The target is a nucleotidyltransferase domain-containing protein from a Poribacteria bacterium, or possibly one domain of it: MPYTLVDKIIKAQRAENEKTRKQVLAAVTEILSAITLKYGFSEAYIFGSTVKKGKFHSESDVDIAIFNLSNQHFFSLMAEMSRRLERNVDLYQIEKMDEGLRRKVEEQGLLWKKQDLIF

The starting design is a 63-residue minibinder: MPSRLQQIMRKLIAERPKRRQERLKAQVPLVSDEALREALRDFSVFYGRRFPEIFREFREATQ

The predicted pose of the binder on its target:
Amino acid sequence: MPYTLVDKIIKAQRAENEKTRKQVLAAVTEILSAITLKYGFSEAYIFGSTVKKGKFHSESDVDIAIFNLSNQHFFSLMAEMSRRLERNVDLYQIEKMDEGLRRKVEEQGLLWKKQDLIF
Amino acid sequence: MPSRLQQIMRKLIAERPKRRQERLKAQVPLVSDEALREALRDFSVFYGRRFPEIFREFREATQ
Repeated sequence: MPYTLVDKIIKAQRAENEKTRKQVLAAVTEILSAITLKYGFSEAYIFGSTVKKGKFHSESDVDIAIFNLSNQHFFSLMAEMSRRLERNVDLYQIEKMDEGLRRKVEEQGLLWKKQDLIF
Repeated sequence: MPSRLQQIMRKLIAERPKRRQERLKAQVPLVSDEALREALRDFSVFYGRRFPEIFREFREATQ
């Protein structure tokens, strides 16, 4: 039956999408930690579909808002992340975001902070 | 007046998916040519085949 085959394909795609979402989220976190000193930021929000269960698709972009990112570094950071993630990355400077979007990011986003090497 | 590399970066940002353009068009800062060259080099790894005309312009501008 057509619906049974379609249902099986949809379920498998949803499972693969969730696996990819988790892998992308982990990769973003790892990359931010690796490049924080190069670009001089220490706090960011990961937001959008990357942090929303069931909302990430194979062609989804990654949305990241950075605190205190200089204009000089804006394109370089976006380019490096896009290259390493092999995906479009939308980069935002928190201080320049419109208030409504910033509020959503702060309410729904995942906060990343640079970890000092304490141990 | 924006430099040639700044104009090339604006073209790349504008050619990304349309939903992205609306979020980014007010946030295309002016930066040094050195920073633009480095960023466009990295972007070429990901976007080079997708936007070959833009990256031909980049190569010509940096000869």

The site combines a helical surface of the target, including Phe74, Phe75, Met78, Ala79 and Arg83, with a loop and strand running from Glu86 to Gln93 and the nearby Asp61. All structures and binding outcomes here are computed, not measured. Replacements are always in the binder, and each step is compared with the running best, initially the starting design.

## Step 1

Q: What does Q27G, in the second helix, do?

A: The variant is expected to be a much weaker binder and is not carried forward. Gln27 hydrogen-bonds to the backbone of target Lys96, whereas the variant cannot be placed reliably on the target. Glycine removes the side chain and may also loosen the helix.

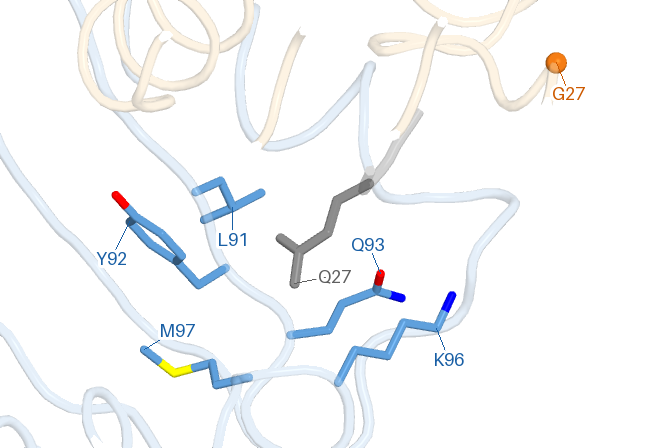
Q27G overlaid on the earlier pose near target Gln93 and Lys96, with the old side chain gray, the new residue orange and target residues blue. Here and below, any dashes link polar atoms that lie close in one sampled model; the text follows the consensus of the predictions, so the two can differ.

## Step 2

Q: How does the design fare with I13V in the first helix, plus V45Q and Y47T in the third?

A: A weaker binder is expected, so the starting design stays. Ile13 rests on target Phe75, Val45 lies against target Arg83, and Tyr47 packs against and hydrogen-bonds to target Asn88. The variant's binding position is uncertain, and no single replacement can be blamed.

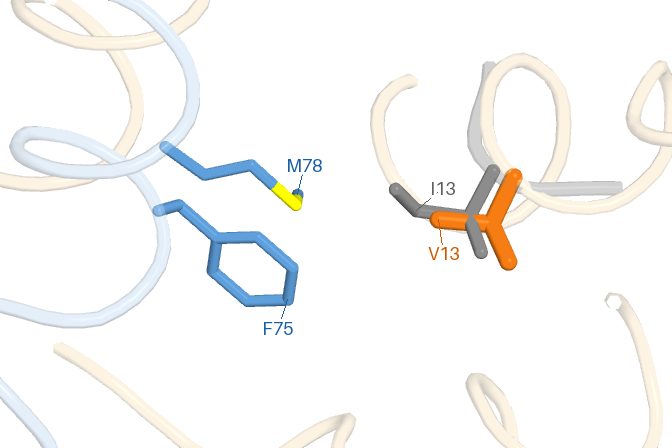
I13V beside target Phe75 and Met78.

## Step 3

Q: What follows from P17N, in the loop between the first two helices?

A: This is expected to be a far weaker binder and is dropped. Pro17 only grazes target Asn88, so contacts do not explain why the modelled placement becomes unreliable. Proline's rigid ring may help shape the loop.

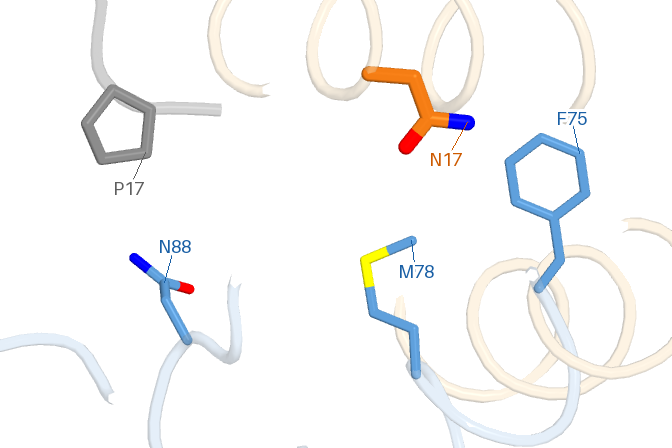
P17N overlaid on the earlier pose near target Phe75, Met78 and Asn88.

## Step 4

Q: What is the effect of Y47F, in the third helix?

A: Predicted binding is about the same, and Tyr47 stays. Phenylalanine gives up the hydrogen bond to target Asn88 but still packs against it, suggesting that the hydroxyl adds little. Elsewhere, Leu24 reaches target Asp90, while Ile13 leaves target Phe75 and Arg16 loses its bond to the backbone of target Val89.

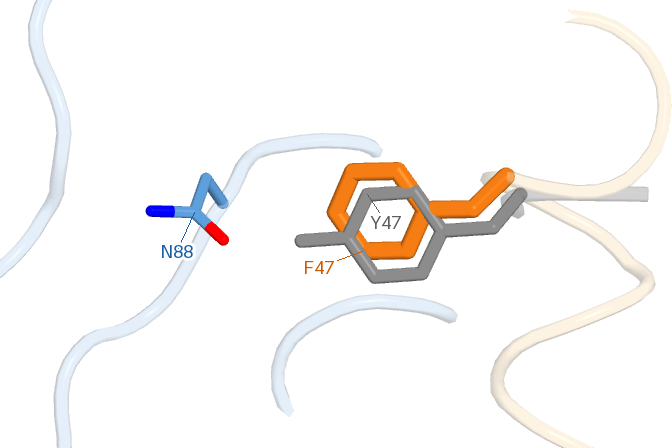
Y47F beside target Asn88.

## Step 5

Q: What happens with V28L in the second helix, plus A39V and V45I in the third?

A: The result is expected to be a much stronger binder and becomes the running best. Each larger hydrophobic side chain keeps its target partner: Phe75 for Leu28 and Val39, and Arg83 for Ile45. Val39 also reaches target Ser76.

Elsewhere, Gln27 settles against target Phe74 and Phe75, and Arg23 bonds to the backbone of target Leu91, while Arg16, Arg20 and Pro29 lose some contact. Closer packing around target Phe75 is a plausible cause, but this step cannot divide the credit.

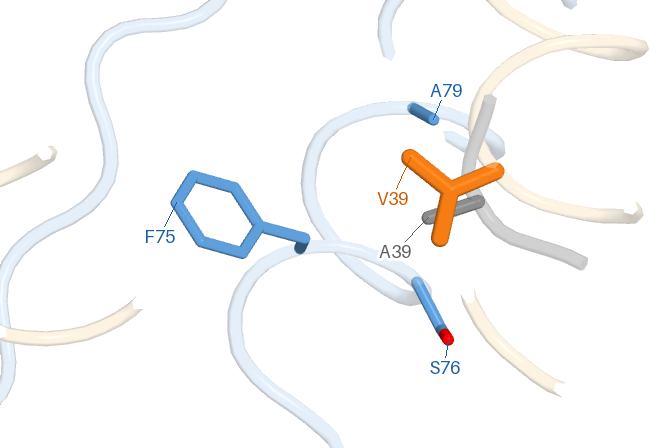
A39V beside target Phe75, Ser76 and Ala79.

## Step 6

Q: How do Q27V in the second helix and V39Q and D42M in the third work together?

A: They are expected to make a much weaker binder, and none is kept. Gln27 now hydrogen-bonds to target Asn71 and Gln93, Val39 lies on target Phe75 and Ser76, and Asp42 forms a salt bridge with target Arg83. No dependable complex emerges for the variant. Lost polar partners or a polar glutamine on the hydrophobic patch could contribute.

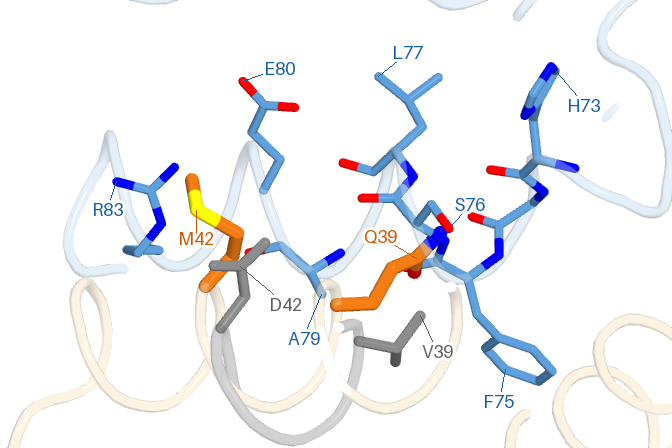
V39Q and D42M overlaid on the earlier pose near target Phe75, Ser76, Ala79 and Arg83.

## Step 7

Q: What does Q27M do on its own?

A: A far weaker binder is expected, so Gln27 stays. Glutamine packs against target Phe74 and Phe75 while bonding to target Asn71 and Gln93, and the variant has no clear binding position. Methionine cannot make those hydrogen bonds, which may matter in this particular sequence.

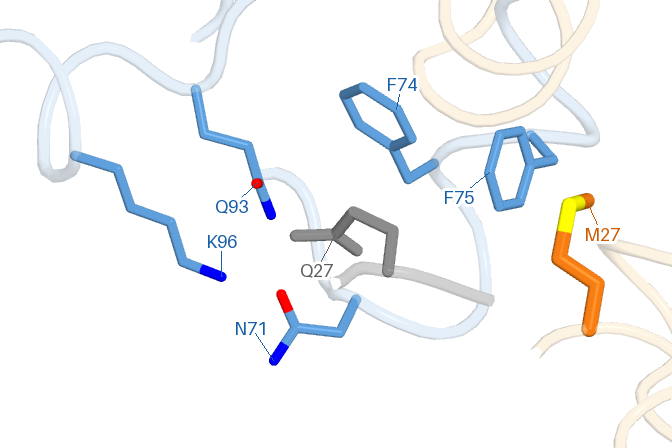
Q27M overlaid on the earlier pose near target Asn71, Phe74, Phe75 and Gln93.

## Step 8

Q: What about L28F, in the second helix?

A: The variant is expected to be a much weaker binder and is set aside. Leu28 packs against target Phe75, but with phenylalanine the binder's placement is uncertain. The larger, rigid ring may not fit the space that leucine fills.

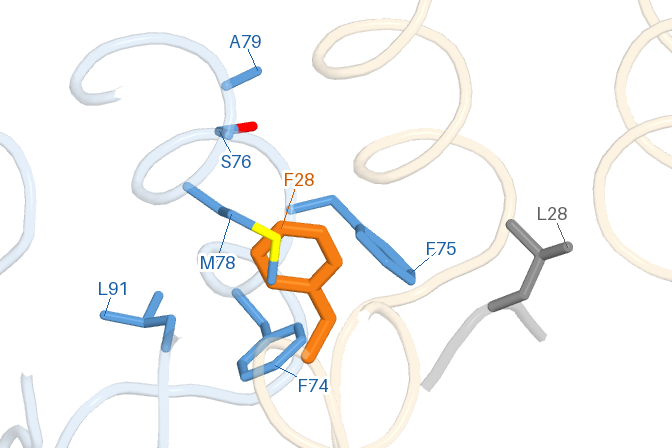
L28F overlaid on the earlier pose near target Phe74, Phe75 and Met78.

## Step 9

Q: What comes of I45V, which restores the original residue in the third helix?

A: It is expected to give a stronger binder and becomes the running best. Both side chains lie against target Arg83, so the contacts do not explain the gain. The result does suggest that step 5 owes its improvement to V28L, A39V or both.

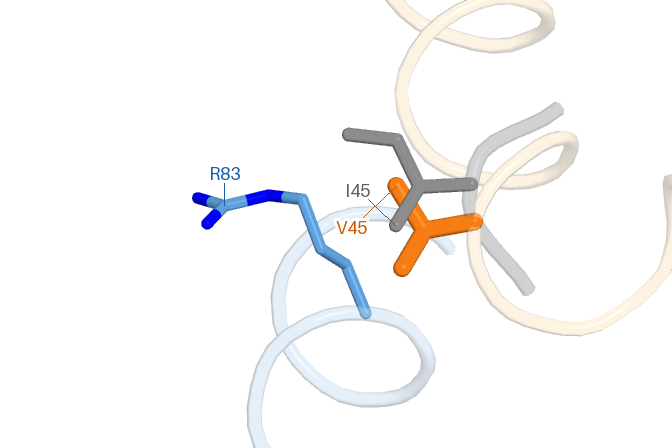
I45V beside target Arg83.

## Step 10

Q: How does the design respond to L24G and L28R in the second helix, with V39L in the third?

A: It is expected to be a far weaker binder, and the running best stands. Leu24 covers target Phe74 and Met78, while Leu28 and Val39 both meet target Phe75. The variant cannot be positioned with confidence. Removing one leucine, putting a charge in place of another and enlarging position 39 could each disturb this hydrophobic cluster.

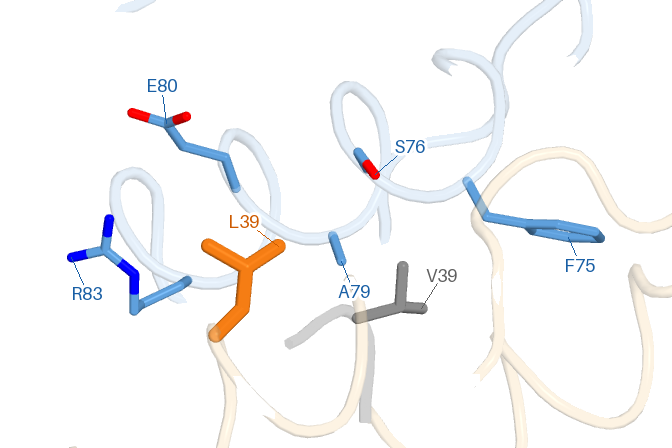
V39L overlaid on the earlier pose near target Phe75, Ser76 and Ala79.

## Step 11

Q: What does F46H, in the third helix, change?

A: Expected binding is essentially unchanged, and Phe46 stays. Phenylalanine lies across target Glu86, Arg87 and Asn88. Histidine still packs against the first two and hydrogen-bonds to the side chain and backbone of target Asn88. At this polar edge, the new bonds may simply replace bonds to water.

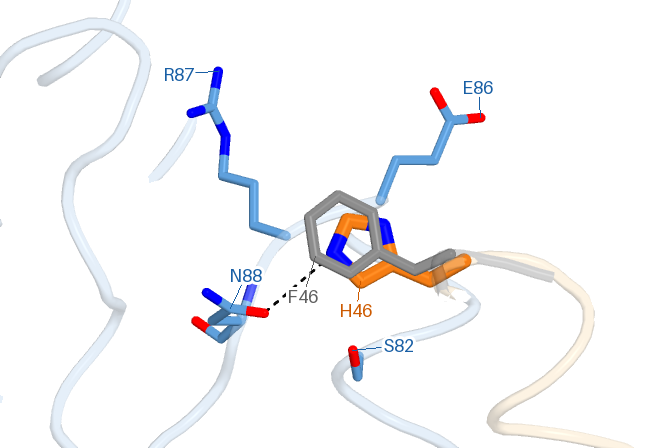
F46H beside target Glu86, Arg87 and Asn88.

## Step 12

Q: What is the outcome of R50E, in the third helix?

A: A much weaker binder is expected, so Arg50 remains. Arginine forms a salt bridge with target Glu59, whereas glutamate makes no lasting contact with the target. Reversing the charge probably turns attraction into repulsion.

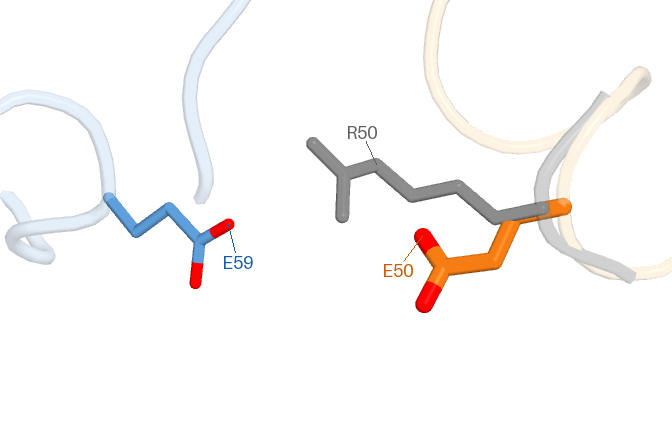
R50E and target Glu59.

## Step 13

Q: What happens with R16W in the first loop, R23K in the second helix and F46A in the third?

A: The variant is expected to bind about as well as the running best and is not adopted. Trp16 only brushes target Met78, giving up arginine's salt bridge with target Asp61 and its contact with target Asn88. Lys23 keeps the salt bridge with target Asp90 and the bond to the backbone of target Leu91, but leaves target Tyr92. Ala46 trades the target's Glu86 to Asn88 loop for its Ala79.

Arg19 now pairs with target Asp61, Arg20 bonds to the backbone of target Val89, and Leu24 reaches target Phe75. These gains may offset the losses, which include Asp42's salt bridge with target Arg83.

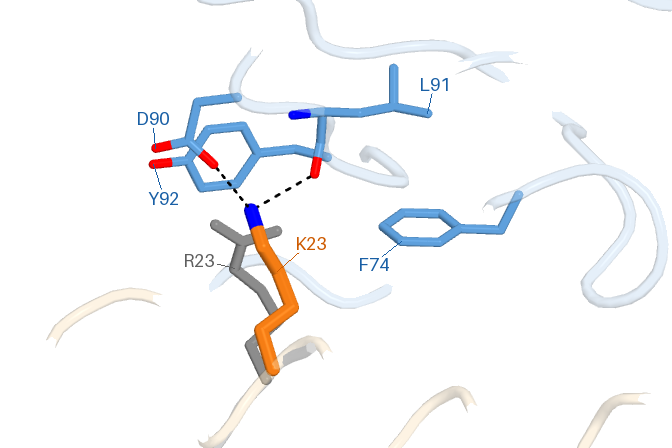
R23K beside target Asp90, Leu91 and Tyr92.

## Step 14

Q: How do R20E and R23V in the second helix, with F43H in the third, turn out?

A: The combination is expected to be a much weaker binder and is discarded. Arg20 pairs with target Asp61 and Asp90, Arg23 also pairs with that Asp90, and Phe43 rests on target Met78, Ala79 and Ser82. The variant has no reliable modelled position. Putting negative charge by the acidic patch is a likely cost, though making position 43 more polar may also contribute.

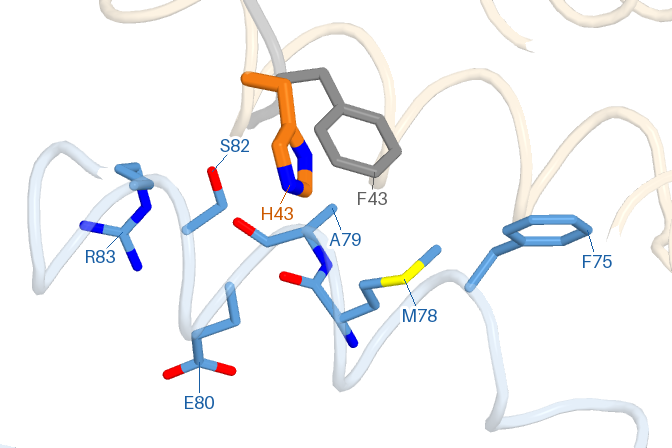
F43H overlaid on the earlier pose near target Met78, Ala79 and Ser82.

## Step 15

Q: What results from L28N in the second helix, V31T in the following loop and D42V in the third helix?

A: Expect a far weaker binder, with none of these carried forward. Leu28 packs on target Phe75, Val31 lightly touches target Gln72 and Phe75, and Asp42 pairs with target Arg83. How the variant sits is unclear. Asparagine probably suits the aromatic surface poorly, and valine cannot form a salt bridge, but the effects are not separated.

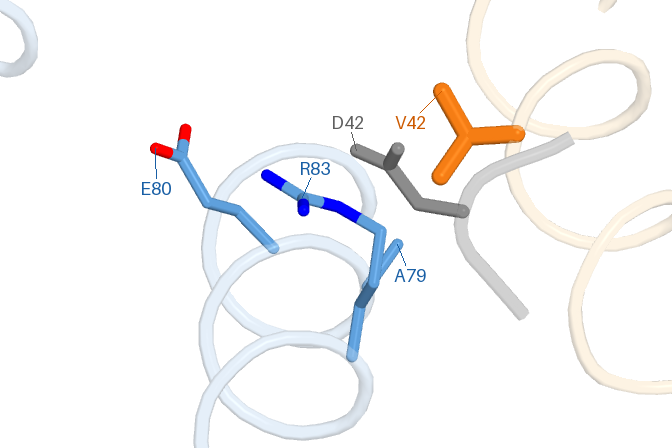
D42V beside target Ala79, Glu80 and Arg83.

## Step 16

Q: What do R20L in the second helix and V39I and Y47D in the third do?

A: This variant is expected to be a weaker binder, leaving the running best in place. Leu20 packs against target Asp90 and Tyr92 but loses arginine's salt bridges with target Asp61 and Asp90. Asp47 scarcely reaches target Asn88, which tyrosine both packs against and bonds to. Ile39 keeps valine's contacts, and Leu24 gains target Phe75. The losses at positions 20 and 47 are the likelier causes.

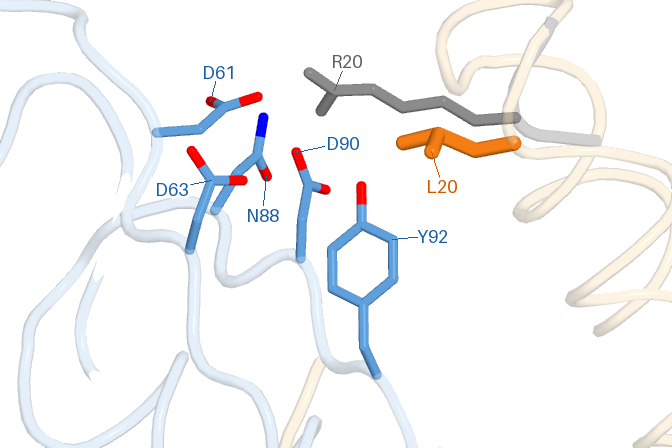
R20L beside target Asp61, Asp90 and Tyr92.

## Step 17

Q: How does the design fare with Q27M in the second helix, V39A in the third and T62I in the fourth?

A: It is expected to be a stronger binder and becomes the running best. Met27 loses glutamine's hydrogen bond to target Gln93 but packs against target Asn71, Phe74, Phe75 and Gln93. Ala39 keeps valine's contacts with target Phe75 and Ser76, and neither residue at position 62 holds a steady target contact. Arg16 gains a hydrogen bond to target Asn88, while Glu38 and the backbone of Ala35 engage target Ser76.

Q27M alone is unfavorable in step 7, where the binder has Val39, Ile45 and Thr62. Its effect therefore seems to depend on the surrounding sequence. Perhaps the smaller Ala39 lets the helices settle differently, but no replacement is isolated here.

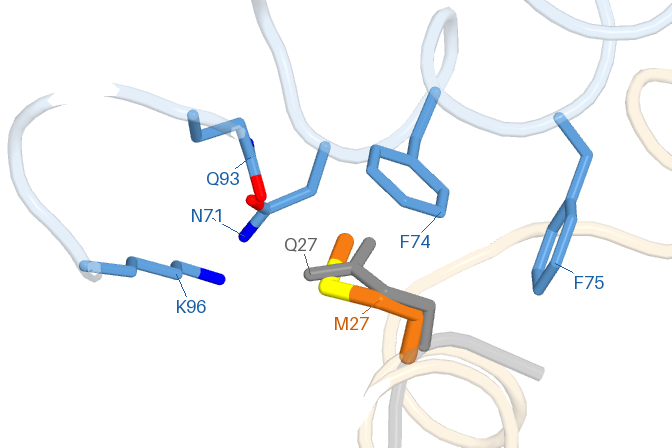
Q27M beside target Asn71, Phe74, Phe75 and Gln93.

## What the predictions favor

The overall best design comes from step 17: MPSRLQQIMRKLIAERPKRRQERLKAMLPLVSDEALREALRDFSVFYGRRFPEIFREFREAIQ

It carries Q27M, V28L and T62I, with positions 39 and 45 back at their original residues. It is expected to be a much stronger binder than the start, and its interface is modelled with confidence.

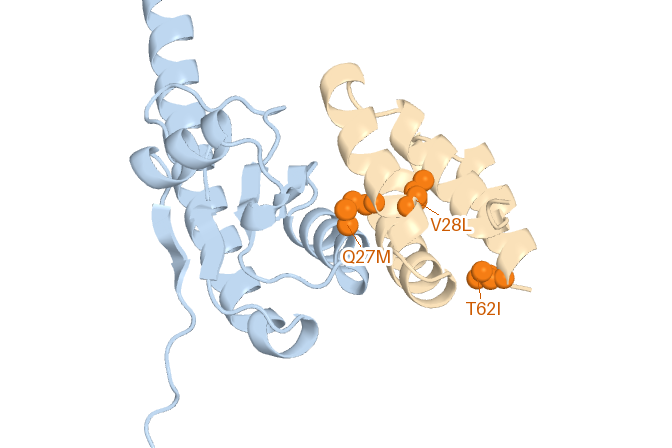
The final complex, with the target pale blue, the binder pale orange and side chains that differ from the start as orange spheres.

The predictions favor hydrophobic side chains around the target's Phe74, Phe75 and Met78, supplied by the binder's Met9, Ile13, Leu24, Met27, Leu28, Val31, Leu36, Ala39 and Phe43. Fit appears to matter more than bulk: leucine is preferred to phenylalanine at 28, valine to isoleucine at 45, and alanine suffices at 39. Methionine at 27 is supported only alongside its accompanying replacements.

They also favor positive charge facing the target's acidic residues, with Arg20 and Arg23 near target Asp61, Asp63 and Asp90, and arginine at 50. Lysine appears acceptable at 23. Asp42 complements target Arg83, though its salt bridge may be dispensable. The edge near target Asn88 is more forgiving, accepting histidine at 46 or phenylalanine at 47 without predicted gain.

The single replacements argue against glycine at 27, asparagine in place of Pro17 and glutamate at 50. Less directly, the combined ones argue against polar or charged residues at 28, giving up Arg20's positive charge, and short polar side chains at 47.